Side-chain swaps in a minibinder against a PadR family regulator

Target, a bacterial PadR family transcriptional regulator: MTSAVERAQTQLRKGVLEYCVLASLRAAPAYGLELATLLGRDRVLLASEGTLYPLLSRLRTQGLVATTWQESTSGPPRRYYELTDDGHAALDAFTATWQPFRDAVDSLLEDPR

Starting binder, 64 residues: SEERRQKAIRIILDVAAAAGGGPFADVVAAAIKRFKDAGNNPTSDDKDILYEAVLEYYKKYILQ

The predicted pose of the binder on its target:
């Protein structure tokens, strides 16, 4: 049992996971399984797909991502996500503030008082 | 379209009962297939409605 660890992970993800999703879409559209696979690697950012799909729905409602459907003759249709202009702007804003925030946290953790 | 929304809800209930709560994407795919099998040619809007309905079902009964 590691409930203190689980609580910390939940809090860390709360502020950043949506931007990790936006970052994963920066270069090209992707569908849910691709995003789940990428973000779920090592279970650091995403512990389960149960977190991802509600987040994608919220991002779409907020206008940060848009969706299209791609049909396939050999499998089910796939819903693709891509950044909107607002999504790119939100990601840029996060990127600009992330490094100084990260550095401040790391400084405290590496040099305790 | 309330008529399409009600149809989507019924499809989701049927699929969820049959599937027992499998992976989200598979349930969405099954719902779209059921909609097709019932004689409907799903538009992108129809698929969006089915997707969101499955998601709401998952949030309420599976993802808690």
């Amino acid at each position: 049992m590691t409930s203190a660890v689980e609580r910390a992970q939940t809090q860390l993800r709360k502020g950043v996971l949506e931007y990790c999703v936006l970052a994963s879409l920066r270069a090209a559209p992707a569908y849910g399984l691709e995003l789940a696979t990428l973000l779920g690697r090592d279970r650091v950012l995403l512990a389960s797909e149960g977190t991802l799909y509600p987040l994608l729905s919220r991002l779409r409602t907020q206008g940060l991502v848009a969706t299209t459907w791609q049909e396939s003759t050999s499998g089910p249709p796939r819903r693709y996500y891509e950044l909107t202009d607002d999504g790119h702007a939100a990601l840029d804003a996060f990127t600009a503030t992330w490094q100084p925030f990260r550095d401040a946290v790391d400084s405290l953790l590496e040099d305790p008082r | 379209s309330e008529e399409r929304r009600q149809k989507a809800i019924r499809i989701i209930l049927d699929v969820a009962a049959a599937a027992g709560g499998g992976p989200f994407a598979d349930v969405v795919a099954a719902a779209i297939k059921r909609f097709k099998d019932a004689g409907n040619n799903p538009t992108s809007d129809d698929k969006d409605i089915l997707y969101e309905a499955v998601l709401e079902y998952y949030k309420k009964y599976i993802l808690q």

The target site combines a helical surface, including Glu49, Gly50, Tyr53, Pro54, Ser57 and Arg60, with strands carrying Trp69, Arg78 and Arg79 and the loop between them. All structures and binding effects here are computed predictions, not experimental findings. Each round alters the current lead, initially the starting binder, and is judged against it. Swapped residues are the binder's, and their contact partners are the target's.

Round 1 swaps aspartate 48 to leucine in helix 3. The aspartate forms salt bridges with target Arg60 and Arg79 and hydrogen-bonds to Trp69. This swap is predicted to hurt binding. No reliable bound structure emerges, but a bulky nonpolar side chain may sit poorly beside the arginines.

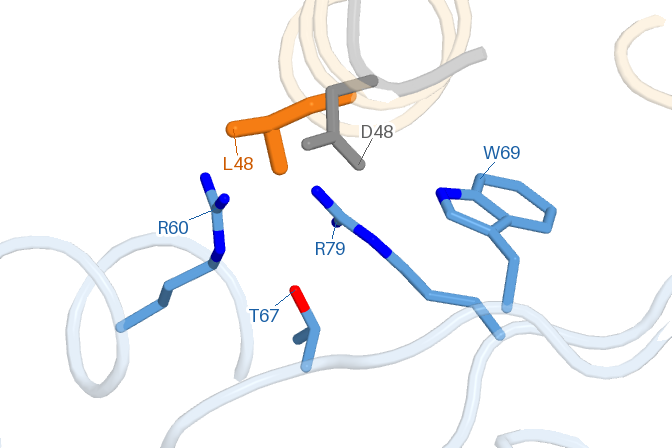
Aspartate 48 (gray) to leucine (orange), overlaid on the earlier pose, with target Arg60, Trp69 and Arg79 (blue). Only one of the repeated predictions is pictured each time, with dashes for its possible hydrogen bonds; the text follows the consensus of the predictions, so the two can differ.

Round 2 swaps proline 23 to lysine and phenylalanine 24 to histidine. The loop proline grazes target Glu49, while the phenylalanine, in helix 2, rests on Tyr53 and makes a backbone hydrogen bond to Glu49. In this variant, the binder's modelled hold is weaker. Its placement is uncertain; a more polar ring may suit Tyr53 less well, though either swap could be responsible.

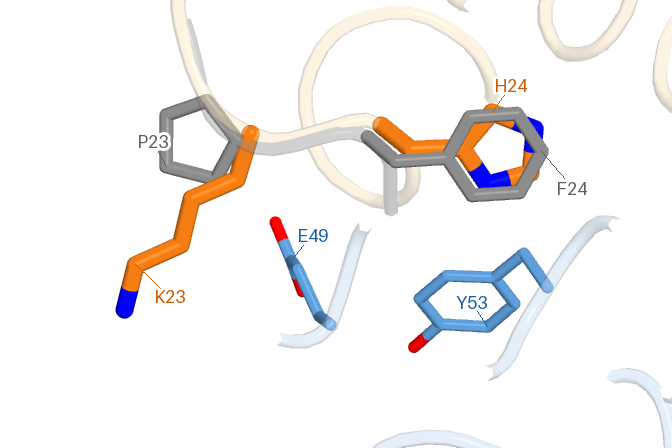
Proline 23 to lysine and phenylalanine 24 to histidine, overlaid on the earlier pose, with target Glu49 and Tyr53.

Round 3 swaps phenylalanine 24 to glutamine, removing the ring beside target Tyr53, and serine 44 to methionine, where helix 3 brushes Trp69. After these swaps, the binder is expected to bind more loosely. The complex cannot be modelled confidently, so lost aromatic packing is only a possible cause.

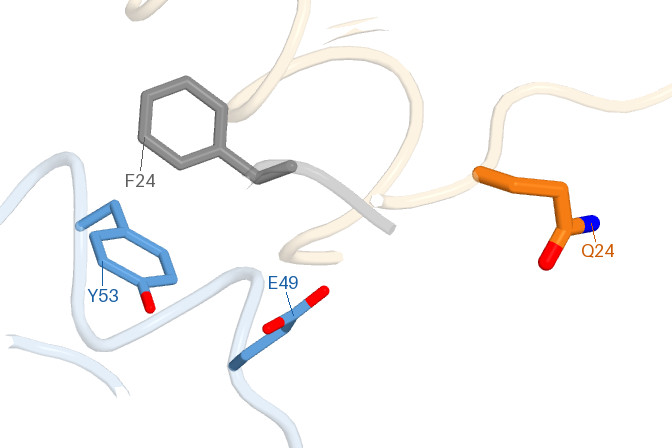
Phenylalanine 24 to glutamine, overlaid on the earlier pose, with target Glu49 and Tyr53.

Round 4 swaps leucine 63 to tryptophan near the end of helix 3, where the leucine lies against target Gly50 and Pro54. What this does to predicted binding is strengthen it greatly, and the variant becomes the current lead. Tryptophan keeps those contacts and adds Glu49 and Tyr53. Its broad ring probably covers more of the surface left open by a glycine.

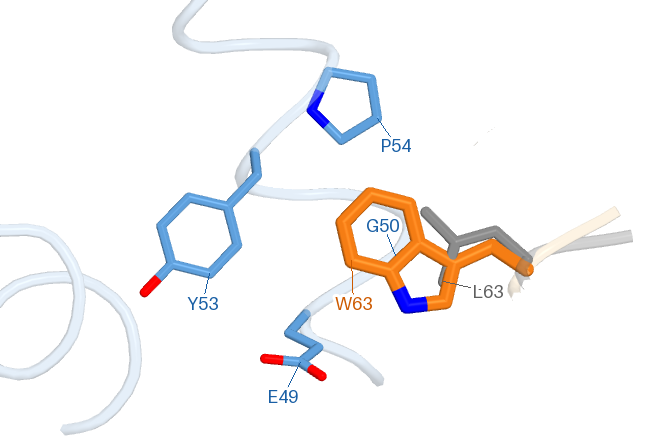
Leucine 63 to tryptophan, with target Glu49, Gly50, Tyr53 and Pro54.

Round 5 swaps lysine 47 to methionine in helix 3. The lysine leans on target Trp69 and pairs with Glu71. Were the binder to adopt this swap, computed binding would be about the same, so the lead stands. Methionine touches Trp69 and Pro77, and binder Lys36 takes over the salt bridge, which may compensate.

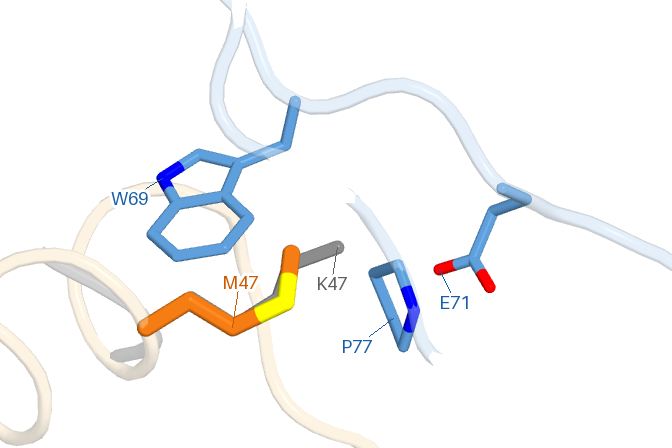
Lysine 47 to methionine, with target Trp69, Glu71 and Pro77.

Round 6 swaps tyrosine 51 to leucine in helix 3. The tyrosine sits against target Trp69 and Arg79 and hydrogen-bonds to Tyr81. The swap is expected to leave the complex about as stable, and is not kept. Leucine preserves the packing without the hydrogen bond, suggesting that this bond contributes little.

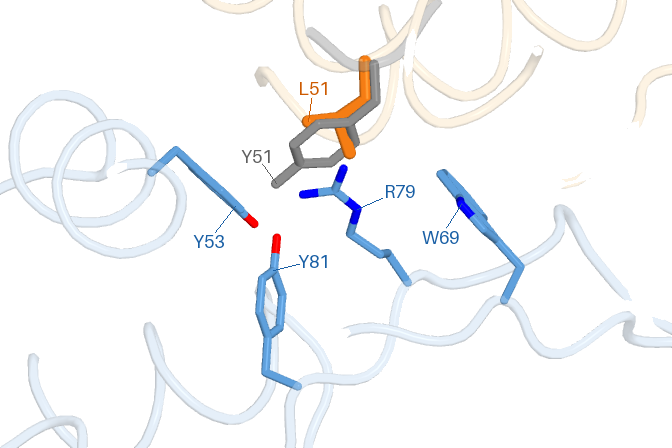
Tyrosine 51 to leucine, with target Trp69, Arg79 and Tyr81.

Round 7 swaps alanine 25 to glutamate, where helix 2 skims target Tyr53, and tyrosine 51 to tryptophan, beside Trp69, Arg79 and Tyr81. Taken together, the swaps are predicted to help binding, and both join Trp63 in the current lead. Glutamate forms a salt bridge with Arg78, hydrogen-bonds to Tyr53 and the Leu33 backbone, and lies along Tyr53. Tryptophan gives up the Tyr81 bond but extends its packing to Tyr53 and Ser57. The gain could come from either swap or both.

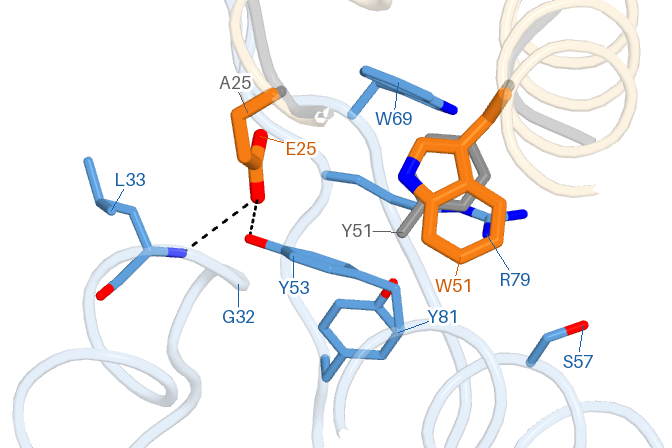
Alanine 25 to glutamate and tyrosine 51 to tryptophan, with target Leu33, Tyr53, Ser57, Trp69, Arg78 and Arg79.

Round 8 swaps phenylalanine 24 to alanine and lysine 47 to valine. The former contacts target Glu49 and Tyr53, the latter Trp69 and Glu71. In this variant, the predicted hold is much weaker. Alanine keeps only the backbone bond and valine only the Trp69 contact. Binder Val28 now reaches target Trp69 and binder Lys36 pairs with Glu71, but binder Trp51 and Glu52 lose Ser57, and Glu52 also loses Arg79. The missing ring is a plausible cause, though it is not tested alone.

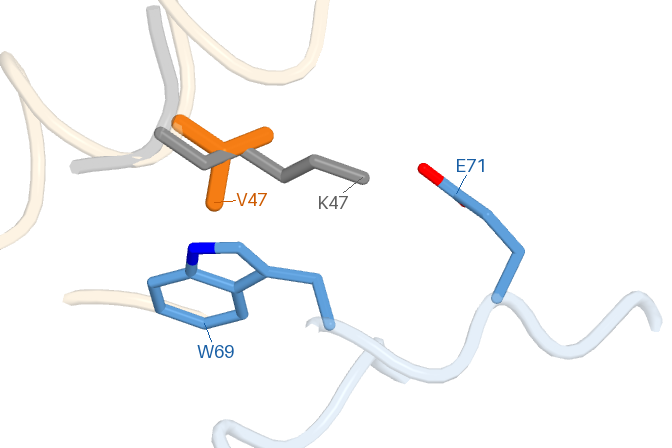
Lysine 47 to valine, with target Trp69 and Glu71.

Round 9 swaps aspartate 48 to alanine, removing the partner of target Arg60, Trp69 and Arg79. After this swap, the binder is predicted to bind much as before, and the lead stays. Alanine only grazes Trp69 and Arg79, and binder Glu52 loses its salt bridge too. These charge pairs thus appear dispensable here. The contrast with leucine may reflect alanine's small size or the added support of the newer lead.

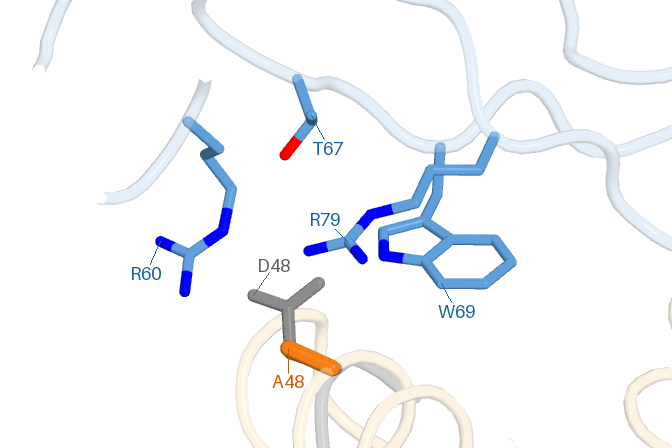
Aspartate 48 to alanine, with target Arg60, Trp69 and Arg79.

Round 10 swaps glutamate 25 to arginine and leucine 55 to phenylalanine. The glutamate engages target Leu33, Tyr53 and Arg78; the leucine, in helix 3, covers Tyr53 and Pro54. What the pair does to modelled binding is weaken it sharply. Arginine touches Leu33 and pairs with Glu49 instead, while phenylalanine meets Pro54 and Ser57. Binder Trp51 loses Tyr53 and Ser57, and binder Asp48 loses Arg60. Charge reversal near target Arg78 and crowding by the larger ring may both contribute.

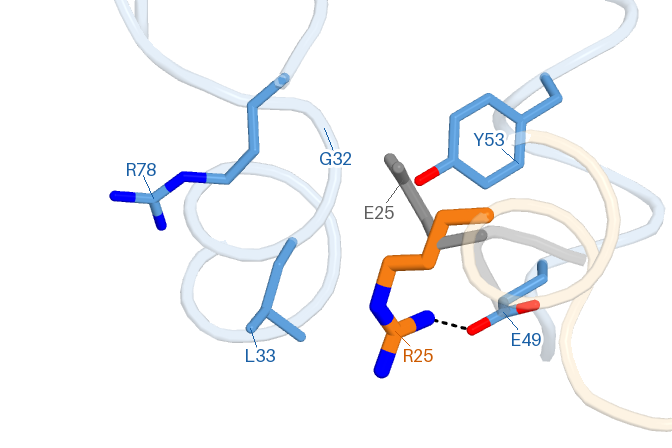
Glutamate 25 to arginine, with target Leu33, Glu49, Tyr53 and Arg78.

Round 11 swaps glutamate 3 to lysine in helix 1 and glutamate 52 to aspartate in helix 3. The first has no lasting target contact; the second hydrogen-bonds to Ser57 and pairs with Arg79. Were the binder to take on both, the predicted result would be essentially no change in binding, so neither is kept. The shorter aspartate scarcely reaches Arg79, and binder Trp51 loses Ser57, suggesting that these contacts are secondary.

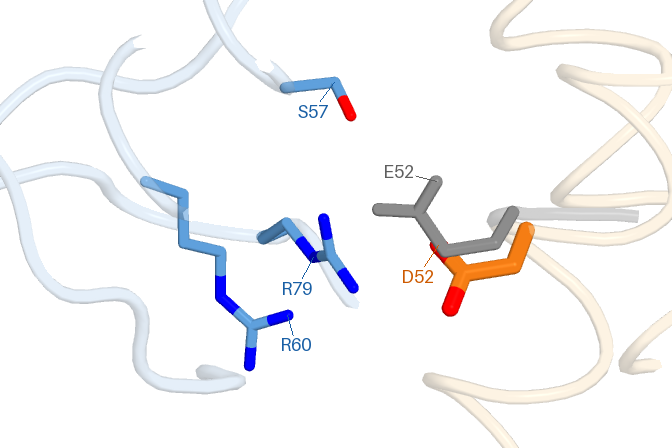
Glutamate 52 to aspartate, with target Ser57, Arg60 and Arg79.

Round 12 swaps phenylalanine 24 to aspartate, beside target Glu49 and Tyr53, and aspartate 48 to tyrosine, beside Arg60, Trp69 and Arg79. The pair is expected to weaken the complex severely. No dependable pose is obtained. An acid might repel Glu49 and a tyrosine might crowd the arginines, but the effects cannot be separated.

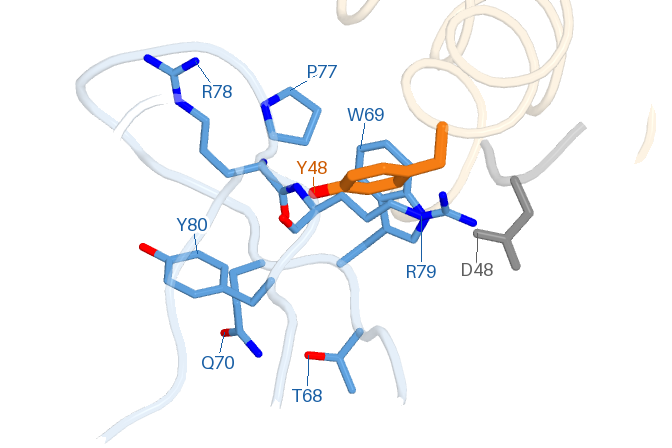
Aspartate 48 to tyrosine, overlaid on the earlier pose, with target Trp69, Pro77, Arg78 and Arg79.

Round 13 swaps tyrosine 58 to aspartate in helix 3, where the tyrosine only brushes target Glu49. This swap is predicted to hurt binding greatly. Aspartate makes no persistent contact, and binder Phe24, Trp51 and Lys59 lose their respective links to target Glu49, Ser57 and Pro54. The tyrosine's own contact does not explain so large an effect; it may brace neighbouring binder residues, or the new charge may repel Glu49.

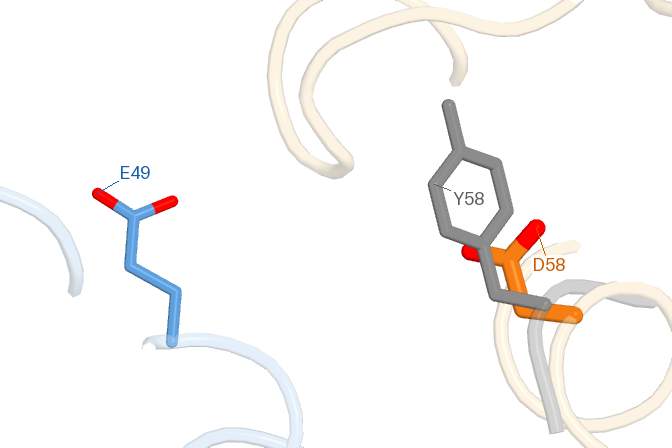
Tyrosine 58 to aspartate, with target Glu49.

Round 14 swaps tryptophan 63 to serine, replacing the ring that spans target Glu49, Gly50, Tyr53 and Pro54. In the serine variant, the computed hold is far weaker. Serine maintains none of those contacts, and binder Lys59 leaves Pro54. Together with the leucine comparison, this suggests that the patch rewards broad coverage.

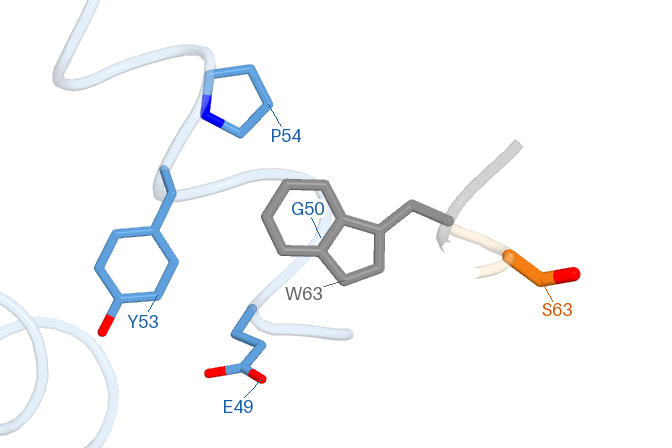
Tryptophan 63 to serine, with target Glu49, Gly50, Tyr53 and Pro54.

Round 15 swaps glutamate 52 to lysine, reversing the charge that meets target Ser57 and Arg79. After this swap, the binder is expected to bind about as before, and the lead is retained. Lysine just touches Ser57, again implying that the salt bridge adds little.

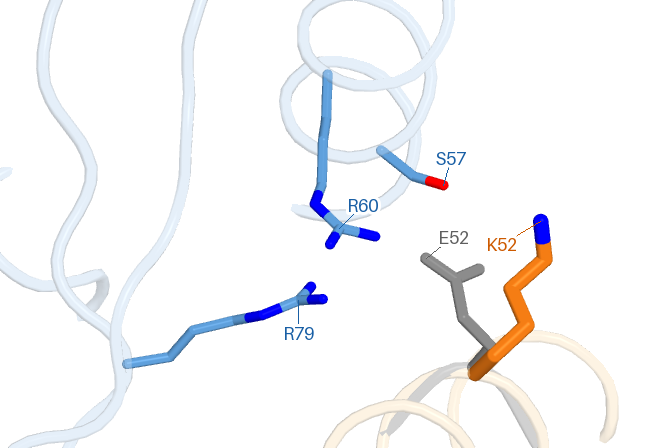
Glutamate 52 to lysine, with target Ser57, Arg60 and Arg79.

Round 16 swaps proline 23 to tyrosine and aspartate 48 to valine. The proline skims target Glu49, and the aspartate bonds with Arg60, Trp69 and Arg79. The predicted effect is to weaken binding. Tyrosine settles against Leu33, Glu49 and Tyr53, hydrogen-bonding to the last, and binder Trp63 gains a hydrogen bond to Glu49. Valine, however, hardly reaches Trp69 and Arg79, and binder Trp51 and Glu52 lose Ser57. The new contacts may not offset a less rigid loop or a branched nonpolar group near the arginines.

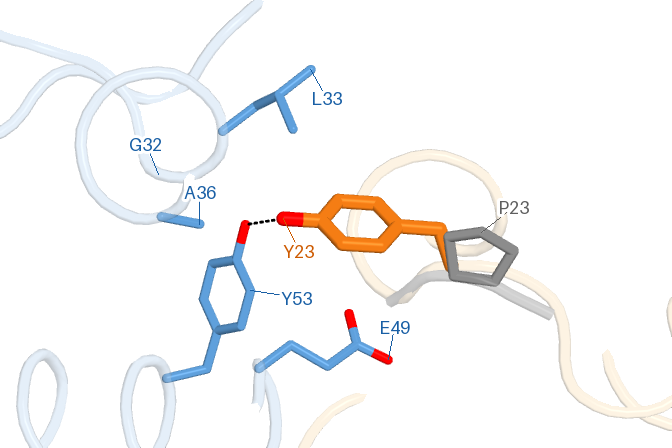
Proline 23 to tyrosine, with target Leu33, Glu49 and Tyr53.

Round 17 swaps aspartate 48 to asparagine and glutamate 52 to isoleucine. Between them, these acids contact target Ser57, Arg60, Trp69 and Arg79. Were the binder to adopt both swaps, modelled binding would stay about the same, so the lead stands. Asparagine hydrogen-bonds to Trp69 and Arg79, while isoleucine grazes Ser57. Neither negative charge appears essential.

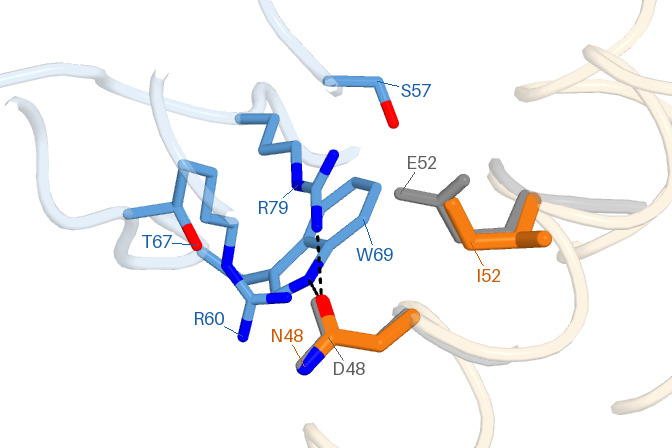
Aspartate 48 to asparagine and glutamate 52 to isoleucine, with target Ser57, Arg60, Trp69 and Arg79.

The best design overall is the round 7 variant, carrying alanine 25 to glutamate, tyrosine 51 to tryptophan and leucine 63 to tryptophan. It is predicted to bind far better than the start, with a confidently modelled interface.

Final binder: SEERRQKAIRIILDVAAAAGGGPFEDVVAAAIKRFKDAGNNPTSDDKDILWEAVLEYYKKYIWQ

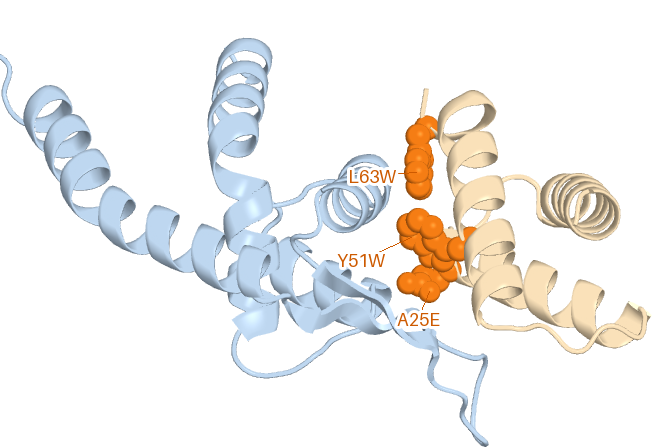
The whole final complex, with the target pale blue, the binder pale orange and side chains differing from the start as orange spheres.

The predictions favor broad packing around target Gly50, Tyr53 and Pro54. Tryptophan at binder position 63 has the clearest support, while Glu25 and Trp51 are favored as a pair, one bonding to target Leu33, Tyr53 and Arg78 and the other spanning Tyr53 to Trp69. They also favor keeping binder Tyr58, despite its marginal contact, along with aromatic Phe24 and aliphatic Leu55, although these two are varied only alongside other swaps. Binder Ala29, Ile32 and Lys59 supply further packing but are untested.

Binder positions 47 and 52 appear more tolerant: 47 accepts methionine, and 52 accepts acidic, basic or nonpolar side chains. Position 48 suits compact aspartate, asparagine or alanine. The predictions disfavor a small residue at 63, aspartate at 58 and leucine at 48. Less certainly, because the swaps are paired, they disfavor valine or tyrosine at 48, arginine at 25, phenylalanine at 55, and replacing Pro23 or Phe24.